# An antibody Fv against a bacterial MPN domain-containing protein

The starting design is an antibody Fv set against a bacterial MPN domain-containing protein. All complexes here are models, and every binding outcome is a prediction drawn from them rather than a measurement.

Target: MKLRNLNMDVEVQIPKGLLNKIVDAGIKMYPKEYGGFLIGFYSEDFKTLHITETILPSEYRNSKYSFERSAKGIKGELKRLYSLNPKQHYVGEWHTHPDNSTQFSITDLNAMIEIAECKTVGINNPTLMILSINKSRLNDFEFYVYNDKKLLRYE

Starting design: VH: EVQLVQSGAEVKKPGESLKISCKGSGYTFTDFNIAWVRQMPGKGLEWMGMIVPLSGVTRYSPSFQGQVTISADKSITTAYLQWSSLKASDTAMYYCARGSSDLYRFLAYWGQGTLVTVSS VL: DIVMTQTPLSSPVTLGQPASISCRSSQSVDNDVDYLLLSWLQQRPGQPPRLLIYKAKNRASGVPDRFSGSGAGTDFTLKISRVEAEDVGVYYCMQAPQGLRTFGGGTKVEIK

In silico complex, binder last:
Amino acid sequence: MKLRNLNMDVEVQIPKGLLNKIVDAGIKMYPKEYGGFLIGFYSEDFKTLHITETILPSEYRNSKYSFERSAKGIKGELKRLYSLNPKQHYVGEWHTHPDNSTQFSITDLNAMIEIAECKTVGINNPTLMILSINKSRLNDFEFYVYNDKKLLRYE
Amino acid sequence: EVQLVQSGAEVKKPGESLKISCKGSGYTFTDFNIAWVRQMPGKGLEWMGMIVPLSGVTRYSPSFQGQVTISADKSITTAYLQWSSLKASDTAMYYCARGSSDLYRFLAYWGQGTLVTVSS
Amino acid sequence: DIVMTQTPLSSPVTLGQPASISCRSSQSVDNDVDYLLLSWLQQRPGQPPRLLIYKAKNRASGVPDRFSGSGAGTDFTLKISRVEAEDVGVYYCMQAPQGLRTFGGGTKVEIK
């Protein structure tokens, strides 16, 4: 699956198998929101973002309308992925909107602002994936890239 | 209420320049991309390209790359389609269109169309 | 580039009878998401196009339930269960890969 962000002139790519893994993880938590970390890398010219893996959080809180997670317990997997060729690292996050649209909330935007301003994370343009699900399947999904206090939708 | 209101019909000669407009209202103009669609007389719909009004970035269908210029002026919530030198084959109906907040990839709102006639 | 091929080019129909319009994409895309990119437009004589069906099967606001969409992969169908006089016009499928849009060639529905 490939989508393009016209504002940032970047393409995002996610393998079908990984998309299915994310959808399955989200549906298992229905009707609560669920989420995880997106792992990947940019091409050398920064024209392509390859999403290569997801890491599910070991610690999180969720409800029908919220999802919050901790990075605790995932550092070992991040280090392993960073040792690969090409190096793979944190590029963003995903979460589900059970029985709701893929539109981001003010809370979603603020979370991405905090990530982008966090110097220890070290990325200026984190990616957000939002999946609309019901109890049995994916309804829709969207990718956004954060830039300068805005979430910019991929097409 | 979301509206896309296009400029009026044009009758032109080959070689003349033309700029037609699509004014958006009832929504935040920079939140949605504007597409332009050509329909030649008796023919189907052809997607020409689109503009991201927030940044001014454009994307064209390969068939229209270099043939037209798409632009926008966000201060007056208006998108434009422009020719530097019209040809008789540019005779067509031209539509602007946009998506909606939950139907972003689909052309949910359409302008009324602008008929451009190019003849000697 | 994705090519959208519609059949038939013209569909003359007796009032009250069904109509069926097919759309085929030149590329097979992921089955779990293929239908999310497909829409159908209706263009009545002398009018701009209007969104009829989105995500292959969902009716847009104000569209009567005699319109239904189906399909997956490369093959999609629009059905009108009982054609009415107001359904005369040209129907287009559209797919929107990577921010580009591709229309089918159109199918004219007319009363015979």
């Amino acid at each position: 699956m490939k989508l393009r962000n016209l504002n940032m002139d970047v393409e995002v790519q996610i393998p079908k198998g990984l998309l299915n893994k994310i959808v399955d993880a989200g549906i298992k938590m229905y009707p609560k929101e669920y989420g995880g970390f997106l792992i990947g890398f940019y091409s050398e010219d920064f024209k392509t973002l390859h999403i290569t893996e997801t890491i599910l959080p070991s610690e999180y809180r969720n409800s029908k309308y919220s999802f919050e997670r901790s990075a605790k317990g995932i550092k070992g997997e991040l280090k392993r992925l960073y040792s690969l060729n090409p190096k793979q690292h944190y590029v963003g996050e995903w979460h589900t909107h059970p029985d709701n649209s893929t539109q981001f909330s003010i809370t979603d935007l603020n979370a991405m602002i905090e990530i982008a301003e966090c110097k220890t994370v070290g990325i200026n343009n984190p990616t957000l994936m939002i999946l609309s699900i019901n109890k049995s399947r994916l309804n829709d999904f969207e990718f956004y890239v954060y830039n300068d206090k805005k979430l910019l939708r991929y097409e | 209420e979301v509206q896309l209101v296009q400029s009026g019909a044009e009758v032109k000669k080959p070689g003349e320049s033309l700029k037609i407009s699509c004014k958006g209202s009832g929504y935040t103009f920079t939140d949605f991309n504007i597409a332009w669609v050509r329909q030649m007389p008796g023919k189907g719909l052809e997607w020409m390209g689109m503009i991201v009004p927030l940044s001014g970035v454009t994307r064209y269908s390969p068939s229209f790359q270099g043939q037209v210029t798409i632009s926008a002026d966000k201060s007056i919530t208006t998108a434009y389609l422009q020719w530097s030198s019209l040809k008789a084959s540019d005779t067509a109906m031209y539509y602007c269109a946009r998506g909606s907040s939950d139907l972003y990839r689909f052309l949910a709102y359409w302008g009324q169309g602008t008929l451009v006639t190019v003849s000697s | 580039d994705i090519v959208m091929t519609q059949t038939p080019l013209s569909s003359p129909v007796t009032l009250g009878q069904p109509a069926s319009i097919s759309c085929r994409s030149s590329q097979s895309v992921d089955n779990d998401v293929d239908y999310l990119l497909l829409s159908w437009l209706q263009q009545r004589p002398g009018q701009p196009p209007r969104l009829l069906i989105y995500k292959a099967k969902n009716r847009a606001s104000g569209v009567p339930d005699r319109f239904s969409g189906s399909g997956a992969g490369t093959d999609f169908t629009l059905k009108i269960s009982r054609v009415e006089a107001e359904d005369v016009g040209v129907y287009y499928c559209m797919q929107a890969p990577q921010g580009l849009r591709t229309f089918g060639g159109g199918t004219k529905v007319e009363i015979k």

Numbering is sequential along each chain and follows no antibody scheme. Heavy-chain CDR-H2 lies over target Leu6 and Asn7, while CDR-H3 reaches target Glu142, Arg153 and Glu155. Light-chain CDR-L1 covers target Met1, Lys16 and the strand from Leu138 to Phe141. Each step edits the template, meaning the best design so far, and is compared with it.

## Step 1: light-chain Tyr35→Phe, Gln98→Phe and Arg101→Trp

Light-chain Tyr35 hydrogen-bonds to the backbone of target Leu138, Gln98 rests on target Lys2, and Arg101 forms a salt bridge with target Glu155. With Phe, Phe and Trp in their places, predicted affinity falls. The variant has no reliable pose. Removing both a hydroxyl and a charge that have partners may be costly, but the edits cannot be separated.

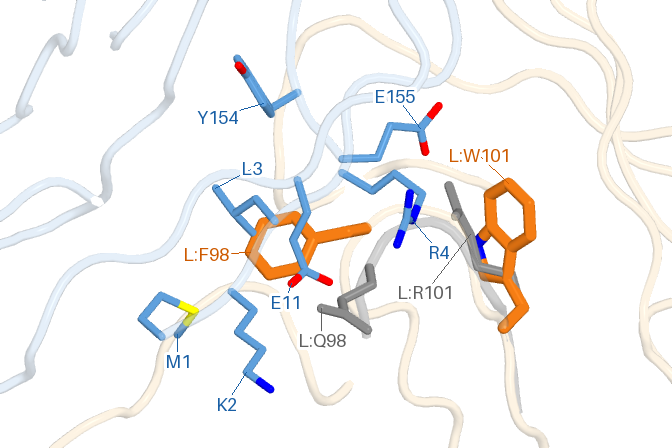
Light-chain Gln98→Phe and Arg101→Trp are laid onto the template's pose, old side chains gray and new orange, with target Lys2, Arg4 and Glu155 in blue. Dashes in these pictures mark polar contacts in a single prediction; only those that persist from model to model count as bonds in the text.

## Step 2: light-chain Leu36→Lys

Light-chain Leu36 lies against target Asp140 and Phe141. The lysine variant is predicted to bind more weakly. Its placement is uncertain, but a charge beside the phenylalanine ring may cost more than the nearby aspartate repays.

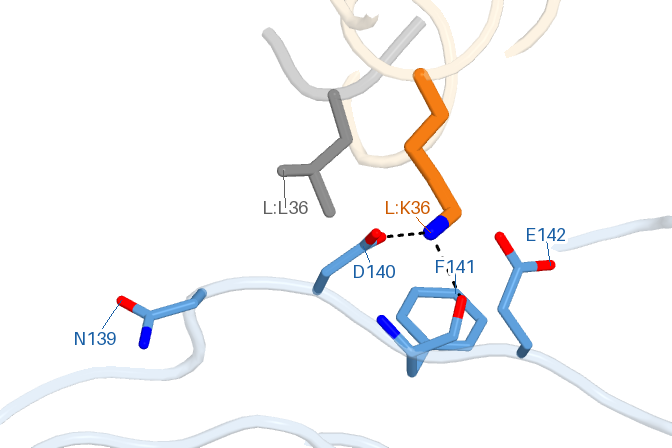
Light-chain Leu36→Lys is shown with target Asp140 and Phe141.

## Step 3: heavy-chain Val52→Gly

Glycine removes the side chain that heavy-chain Val52 sets against target Leu6. Predicted affinity rises sharply, and this becomes the template. Gly52 only grazes target Leu6 and Asn7, but heavy-chain CDR-H1 engages: the Thr30 backbone hydrogen-bonds to target Asn7, Asp31 pairs with target Lys150, and Asn33 meets target Leu6. Removing bulk probably lets the neighbouring loop settle closer.

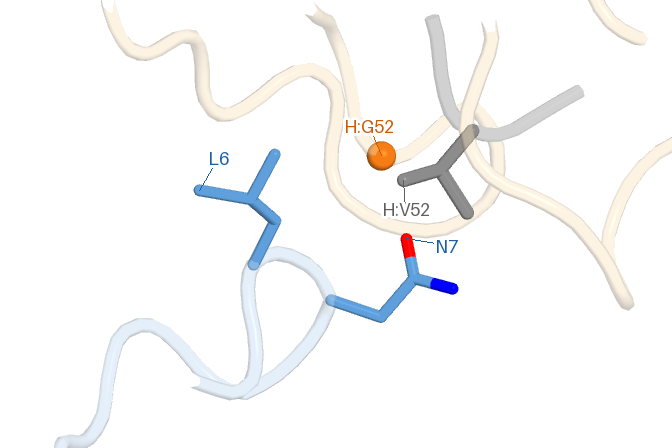
Heavy-chain Val52→Gly appears beside target Leu6 and Asn7.

## Step 4: heavy-chain Ser101→Gly

Heavy-chain Ser101 hydrogen-bonds through its backbone to target Arg153. With glycine here, the design is far less likely to bind, by the model. The bond survives, so contacts do not explain the loss. Glycine may leave CDR-H3 too flexible.

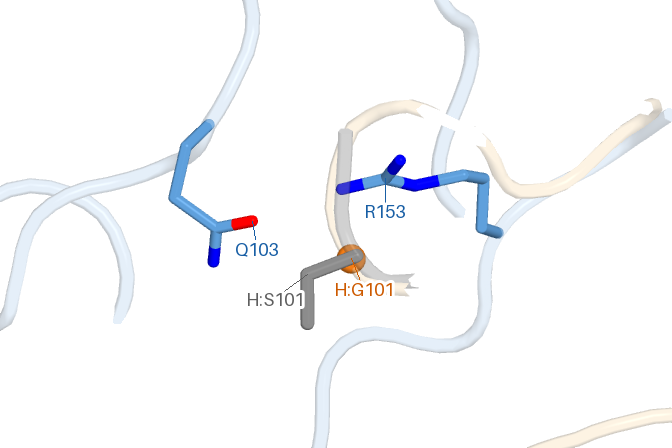
Heavy-chain Ser101→Gly is drawn with target Gln103 and Arg153.

## Step 5: light-chain Gln98→Asp

Light-chain Gln98, resting on target Lys2, becomes aspartate. The variant is predicted to bind more tightly, and the edit is kept. Asp98 still touches that lysine, and light-chain Val33 gains contact with target Phe141. A negative charge plausibly suits the lysine's surroundings, although no salt bridge appears.

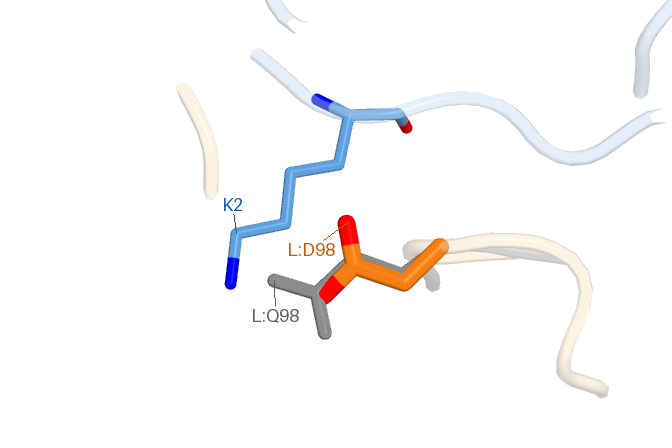
Light-chain Gln98→Asp sits beside target Lys2.

## Step 6: heavy-chain Gly52→Lys and Arg59→Lys, light-chain Tyr35→Arg

Heavy-chain Gly52 skims target Leu6 and Asn7, heavy-chain Arg59 touches the similarly charged target Arg4, and light-chain Tyr35 bonds to target Leu138. With two lysines and an arginine substituted, predicted affinity is much lower.

The pose changes. Heavy-chain Lys52 pairs with target Glu155 and bonds to the backbone of target Arg153, close to that residue's positive charge. Heavy-chain Lys59 touches target Leu6, while light-chain Arg35 pairs with target Asp140 and meets Phe141. Renewed bulk at heavy-chain 52 may force the shift, though no edit is isolated.

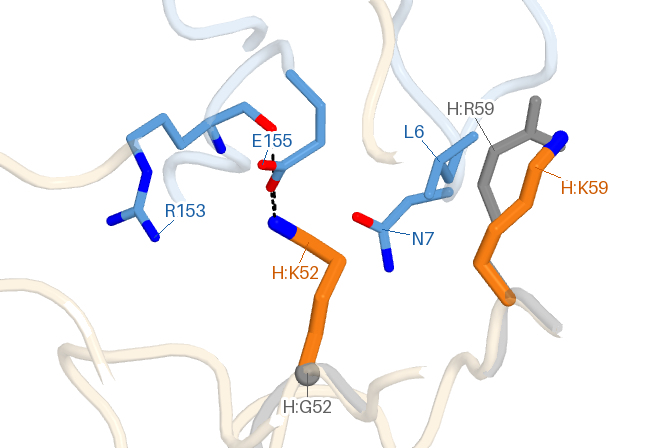
Heavy-chain Gly52→Lys and Arg59→Lys appear near target Leu6, Arg153 and Glu155, with the old binder laid onto the new pose.

## Step 7: light-chain Pro97→Ile

Light-chain Pro97 has no lasting contact with the target. With isoleucine, predicted affinity falls. Ile97 makes no lasting contact either, but the heavy chain adjusts: Thr30 loses target Asn7, Ser55 moves its hydrogen bonding from target Leu6 to Asn7, and Arg105 trades a salt bridge to target Asp140 for contact with Glu155. The effect seems indirect.

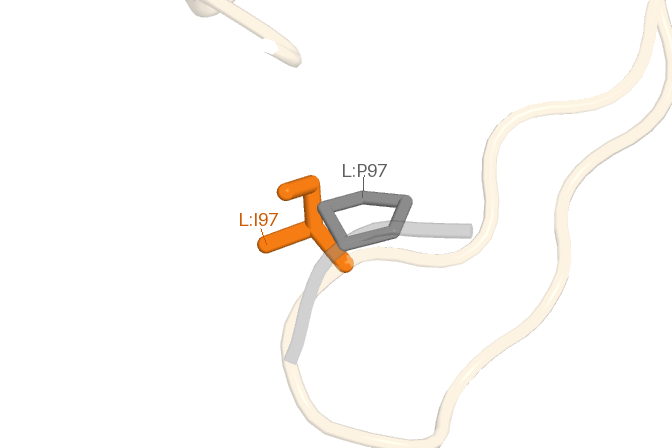
Light-chain Pro97→Ile has no target residue near enough to draw.

## Step 8: heavy-chain Asp102→Tyr

Heavy-chain Asp102 only brushes target Gln103 and Arg153. The tyrosine variant is predicted to bind much more weakly. The ring lies against target Gln103. Heavy-chain Arg59 and Tyr104 gain target Leu6 and Glu142 respectively, while heavy-chain Met50 loses target Glu155. The small, acidic aspartate may support the loop's shape or complement target Arg153.

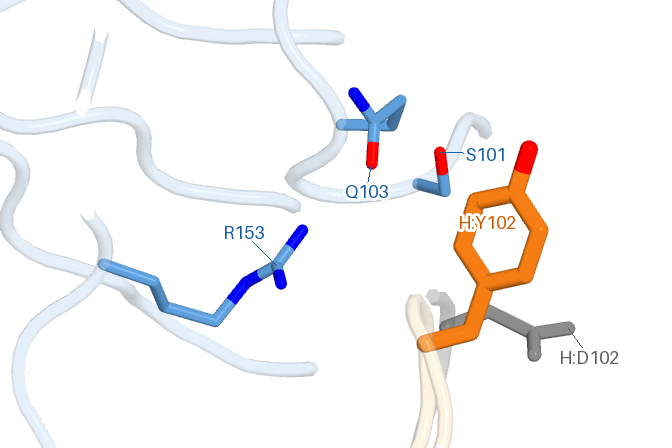
Heavy-chain Asp102→Tyr is shown with target Ser101, Gln103 and Arg153.

## Step 9: heavy-chain Met50→Ile, light-chain Tyr35→Ile and Pro97→Ile

Heavy-chain Met50 touches target Leu6 and Glu155, light-chain Tyr35 bonds to the target Leu138 backbone, and light-chain Pro97 lacks a steady partner. With isoleucine at all three, predicted affinity is higher, and all three enter the template.

Heavy-chain Ile50 keeps target Leu6, light-chain Ile35 fits against target Leu138 and Asp140, and light-chain Ile97 remains unpartnered. Among other shifts, heavy-chain Ser55 gains a bond to target Asn7 as heavy-chain Thr30 loses one, and light-chain Asn31 reaches target Met1. Since Pro97→Ile alone is unfavorable, the benefit probably comes from the other edits or from the combination.

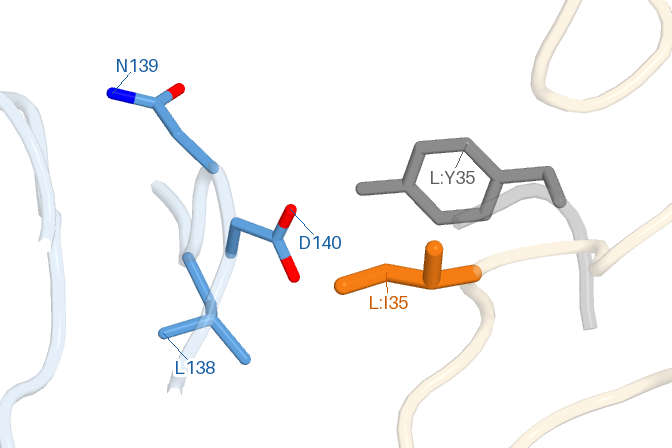
Light-chain Tyr35→Ile appears with target Leu138, Asn139 and Asp140.

## Step 10: heavy-chain Ile50→Arg

Arginine replaces heavy-chain Ile50, which rests on target Leu6. By the model, the design is less likely to bind. Arg50 keeps that contact and adds a salt bridge to target Glu155, but heavy-chain Asn33 loses the leucine. Housing a long, charged side chain in this nonpolar spot may outweigh the new pairing.

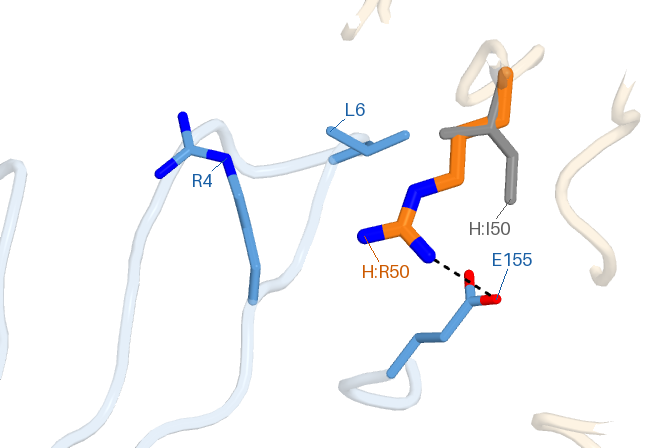
Heavy-chain Ile50→Arg is drawn with target Arg4, Leu6 and Glu155.

## Step 11: heavy-chain Ser55→Ile, light-chain Asn31→Phe and Asp32→Arg

Heavy-chain Ser55 hydrogen-bonds to target Asn7 and the Leu6 backbone. Light-chain Asn31 touches target Met1, and light-chain Asp32 bonds to target Met1 and Asn20. Changing them to Ile, Phe and Arg lowers predicted affinity.

Heavy-chain Ile55 meets target Asn7 and Met8, light-chain Phe31 covers target Met1, Leu3 and Phe141, and light-chain Arg32 touches target Leu19 and bonds to Asn20. Light-chain Val33 loses target Leu19 and Phe141. The new packing may displace existing packing while sacrificing hydrogen bonds.

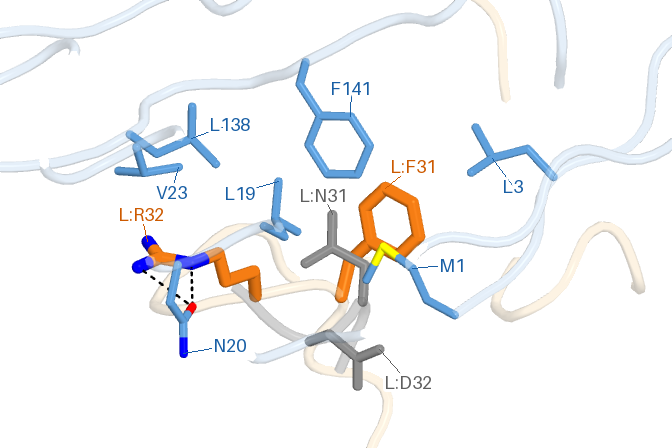
Light-chain Asp32→Arg and Asn31→Phe appear among target Met1, Leu19, Asn20 and Phe141.

## Step 12: heavy-chain Val57→Trp

Heavy-chain Val57 sits against target Leu6 and Asp9. With tryptophan, the design is predicted to bind more weakly. The ring touches the same residues, so the contacts offer no clear cause. Its extra bulk apparently finds no new partner.

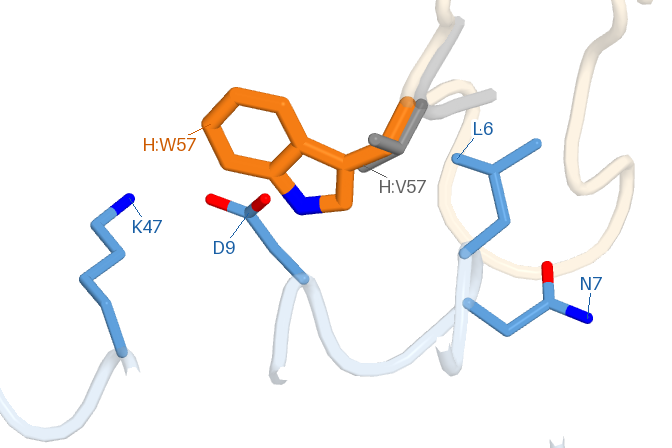
Heavy-chain Val57→Trp is shown near target Leu6, Asn7 and Asp9.

## Step 13: heavy-chain Arg105→Thr

Heavy-chain Arg105 forms a salt bridge with target Glu142 and lies against Glu155. With threonine, predicted affinity falls steeply. No dependable pose emerges. A short, neutral side chain cannot make that bridge, which probably helps anchor CDR-H3.

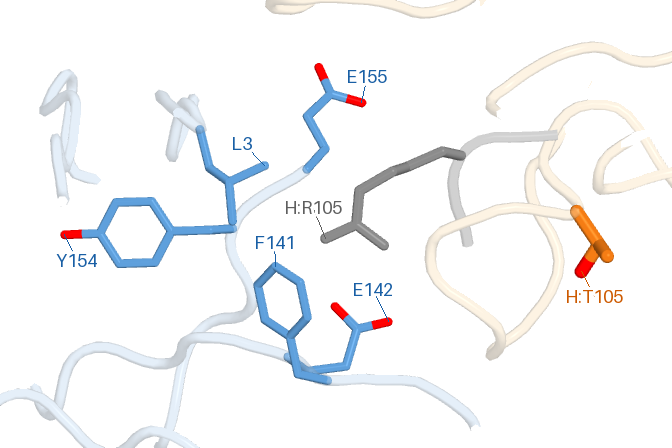
Heavy-chain Arg105→Thr is laid onto the template's pose near target Glu142 and Glu155.

## Step 14: heavy-chain Pro53→Thr, Arg59→Ser and Tyr104→His

In the heavy chain, Pro53 grazes target Asn7, Arg59 touches target Arg4, and Tyr104 spans target Arg153, Tyr154 and Glu155. With Thr, Ser and His substituted, predicted affinity is lower.

Heavy-chain Thr53 bonds through its backbone to target Asn7, Ser59 just reaches target Leu6, and Ser55 loses its bond to that leucine. Heavy-chain His104 keeps target Arg153 and Glu155 and hydrogen-bonds to target Glu142 and the Tyr154 backbone. Reduced packing may outweigh these bonds, but no single edit can be blamed.

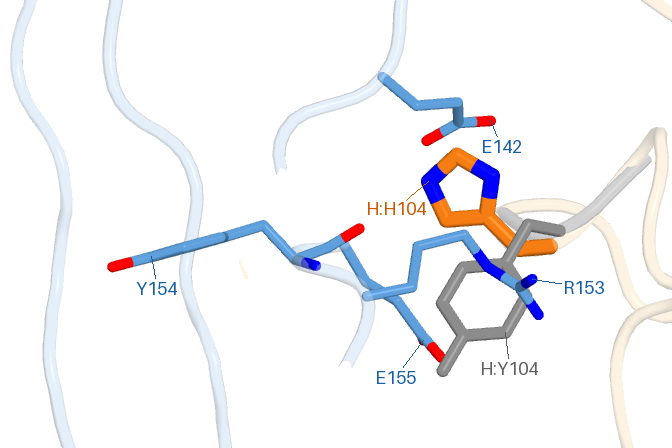
Heavy-chain Tyr104→His appears with target Glu142, Arg153, Tyr154 and Glu155.

## Step 15: heavy-chain Tyr104→Ser

Serine replaces heavy-chain Tyr104, whose ring lies along the target's last three residues. The variant is predicted to bind far more weakly. Ser104 bonds to target Glu142 but packs only against Arg153, and heavy-chain Arg105 loses its salt bridge to that glutamate. The ring likely supplies broad contact and helps position the neighbouring arginine.

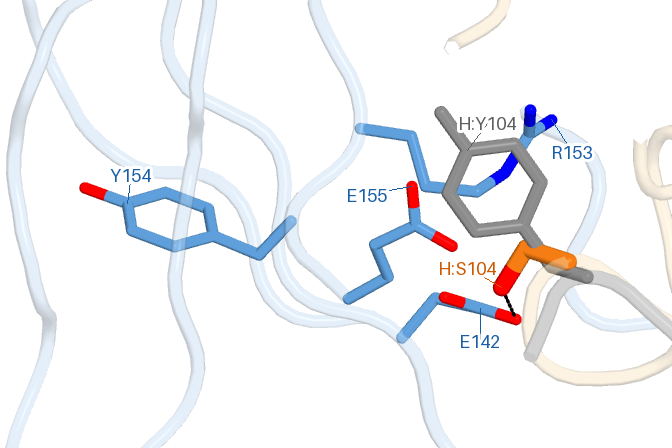
Heavy-chain Tyr104→Ser is drawn with target Glu142, Arg153, Tyr154 and Glu155.

## Step 16: heavy-chain Pro53→His, light-chain Asp32→Ile and Lys55→Tyr

Heavy-chain Pro53 brushes target Asn7, light-chain Asp32 bonds to target Met1 and Asn20, and light-chain Lys55 pairs with target Asp140. With His, Ile and Tyr here, the design is much less likely to bind, by the model.

The heavy-chain His53 backbone bonds to target Asn7. Light-chain Ile32 touches target Met1, Lys16 and Leu19 without hydrogen bonds, and light-chain Tyr55 offers target Asp140 a hydrogen bond in place of a salt bridge. These polar losses are plausible causes, though neither is tested alone.

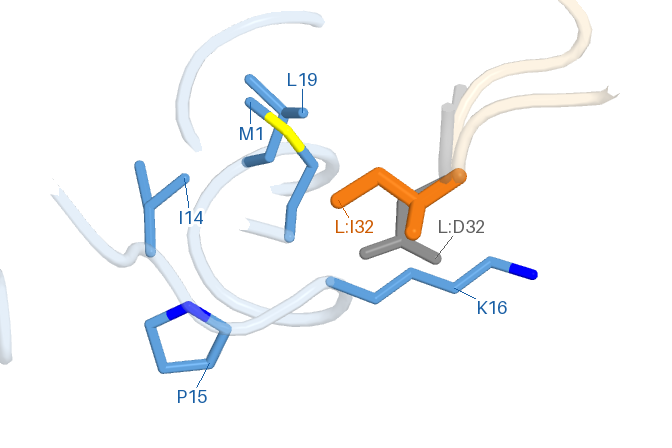
Light-chain Asp32→Ile is shown with target Met1, Lys16 and Leu19.

## Step 17: light-chain Ile35→Leu

Light-chain Ile35, against target Leu138 and Asp140, becomes its isomer leucine. Predicted affinity falls sharply. Leu35 keeps target Asp140 but exchanges Leu138 for Phe141, and light-chain Asp32 loses its backbone bond to target Asn20. Shape seems to matter here, perhaps because it preserves the contact with target Leu138 that both tyrosine and isoleucine make.

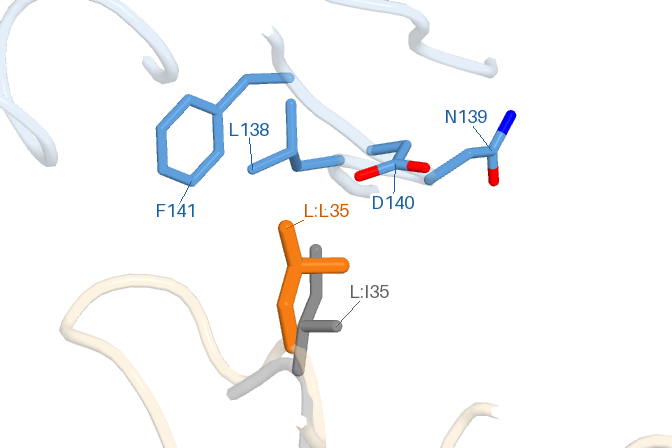
Light-chain Ile35→Leu appears beside target Leu138, Asp140 and Phe141.

## The resulting design

The best design is the template from step 9, predicted to bind far more tightly than the start. It carries heavy-chain Met50→Ile and Val52→Gly, with light-chain Tyr35→Ile, Pro97→Ile and Gln98→Asp.

Final design: VH: EVQLVQSGAEVKKPGESLKISCKGSGYTFTDFNIAWVRQMPGKGLEWMGIIGPLSGVTRYSPSFQGQVTISADKSITTAYLQWSSLKASDTAMYYCARGSSDLYRFLAYWGQGTLVTVSS VL: DIVMTQTPLSSPVTLGQPASISCRSSQSVDNDVDILLLSWLQQRPGQPPRLLIYKAKNRASGVPDRFSGSGAGTDFTLKISRVEAEDVGVYYCMQAIDGLRTFGGGTKVEIK

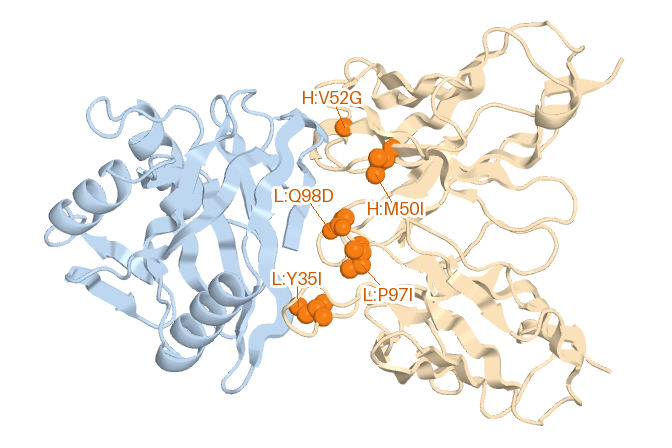
The final complex shows the target in pale blue and the binder in pale orange, with side chains that differ from the start as orange spheres.

## What this target wants from a binder

Around target Leu6 and Asn7, the predictions favor a compact heavy-chain surface: glycine at 52, modest nonpolar side chains at 50 and 57, and probably a hydrogen-bonding serine at 55. At target Glu142 and the C-terminus, they favor an aromatic ring at heavy-chain 104 and arginine at 105, with Ser101 and Asp102 retained in the same loop.

In the light chain, they favor isoleucine at 35 against target Leu138, nonpolar leucine at 36, and aspartate at 98 near target Lys2. Light-chain Asp32, Lys55 and Arg101 also seem worth keeping for their polar partners, though that evidence comes from combined edits.

The predictions disfavor added bulk or positive charge around target Leu6, trimmed CDR-H3 side chains, and most trades of polar partners for hydrophobic contact. They reward a new salt bridge less reliably than a close fit of the surrounding loops.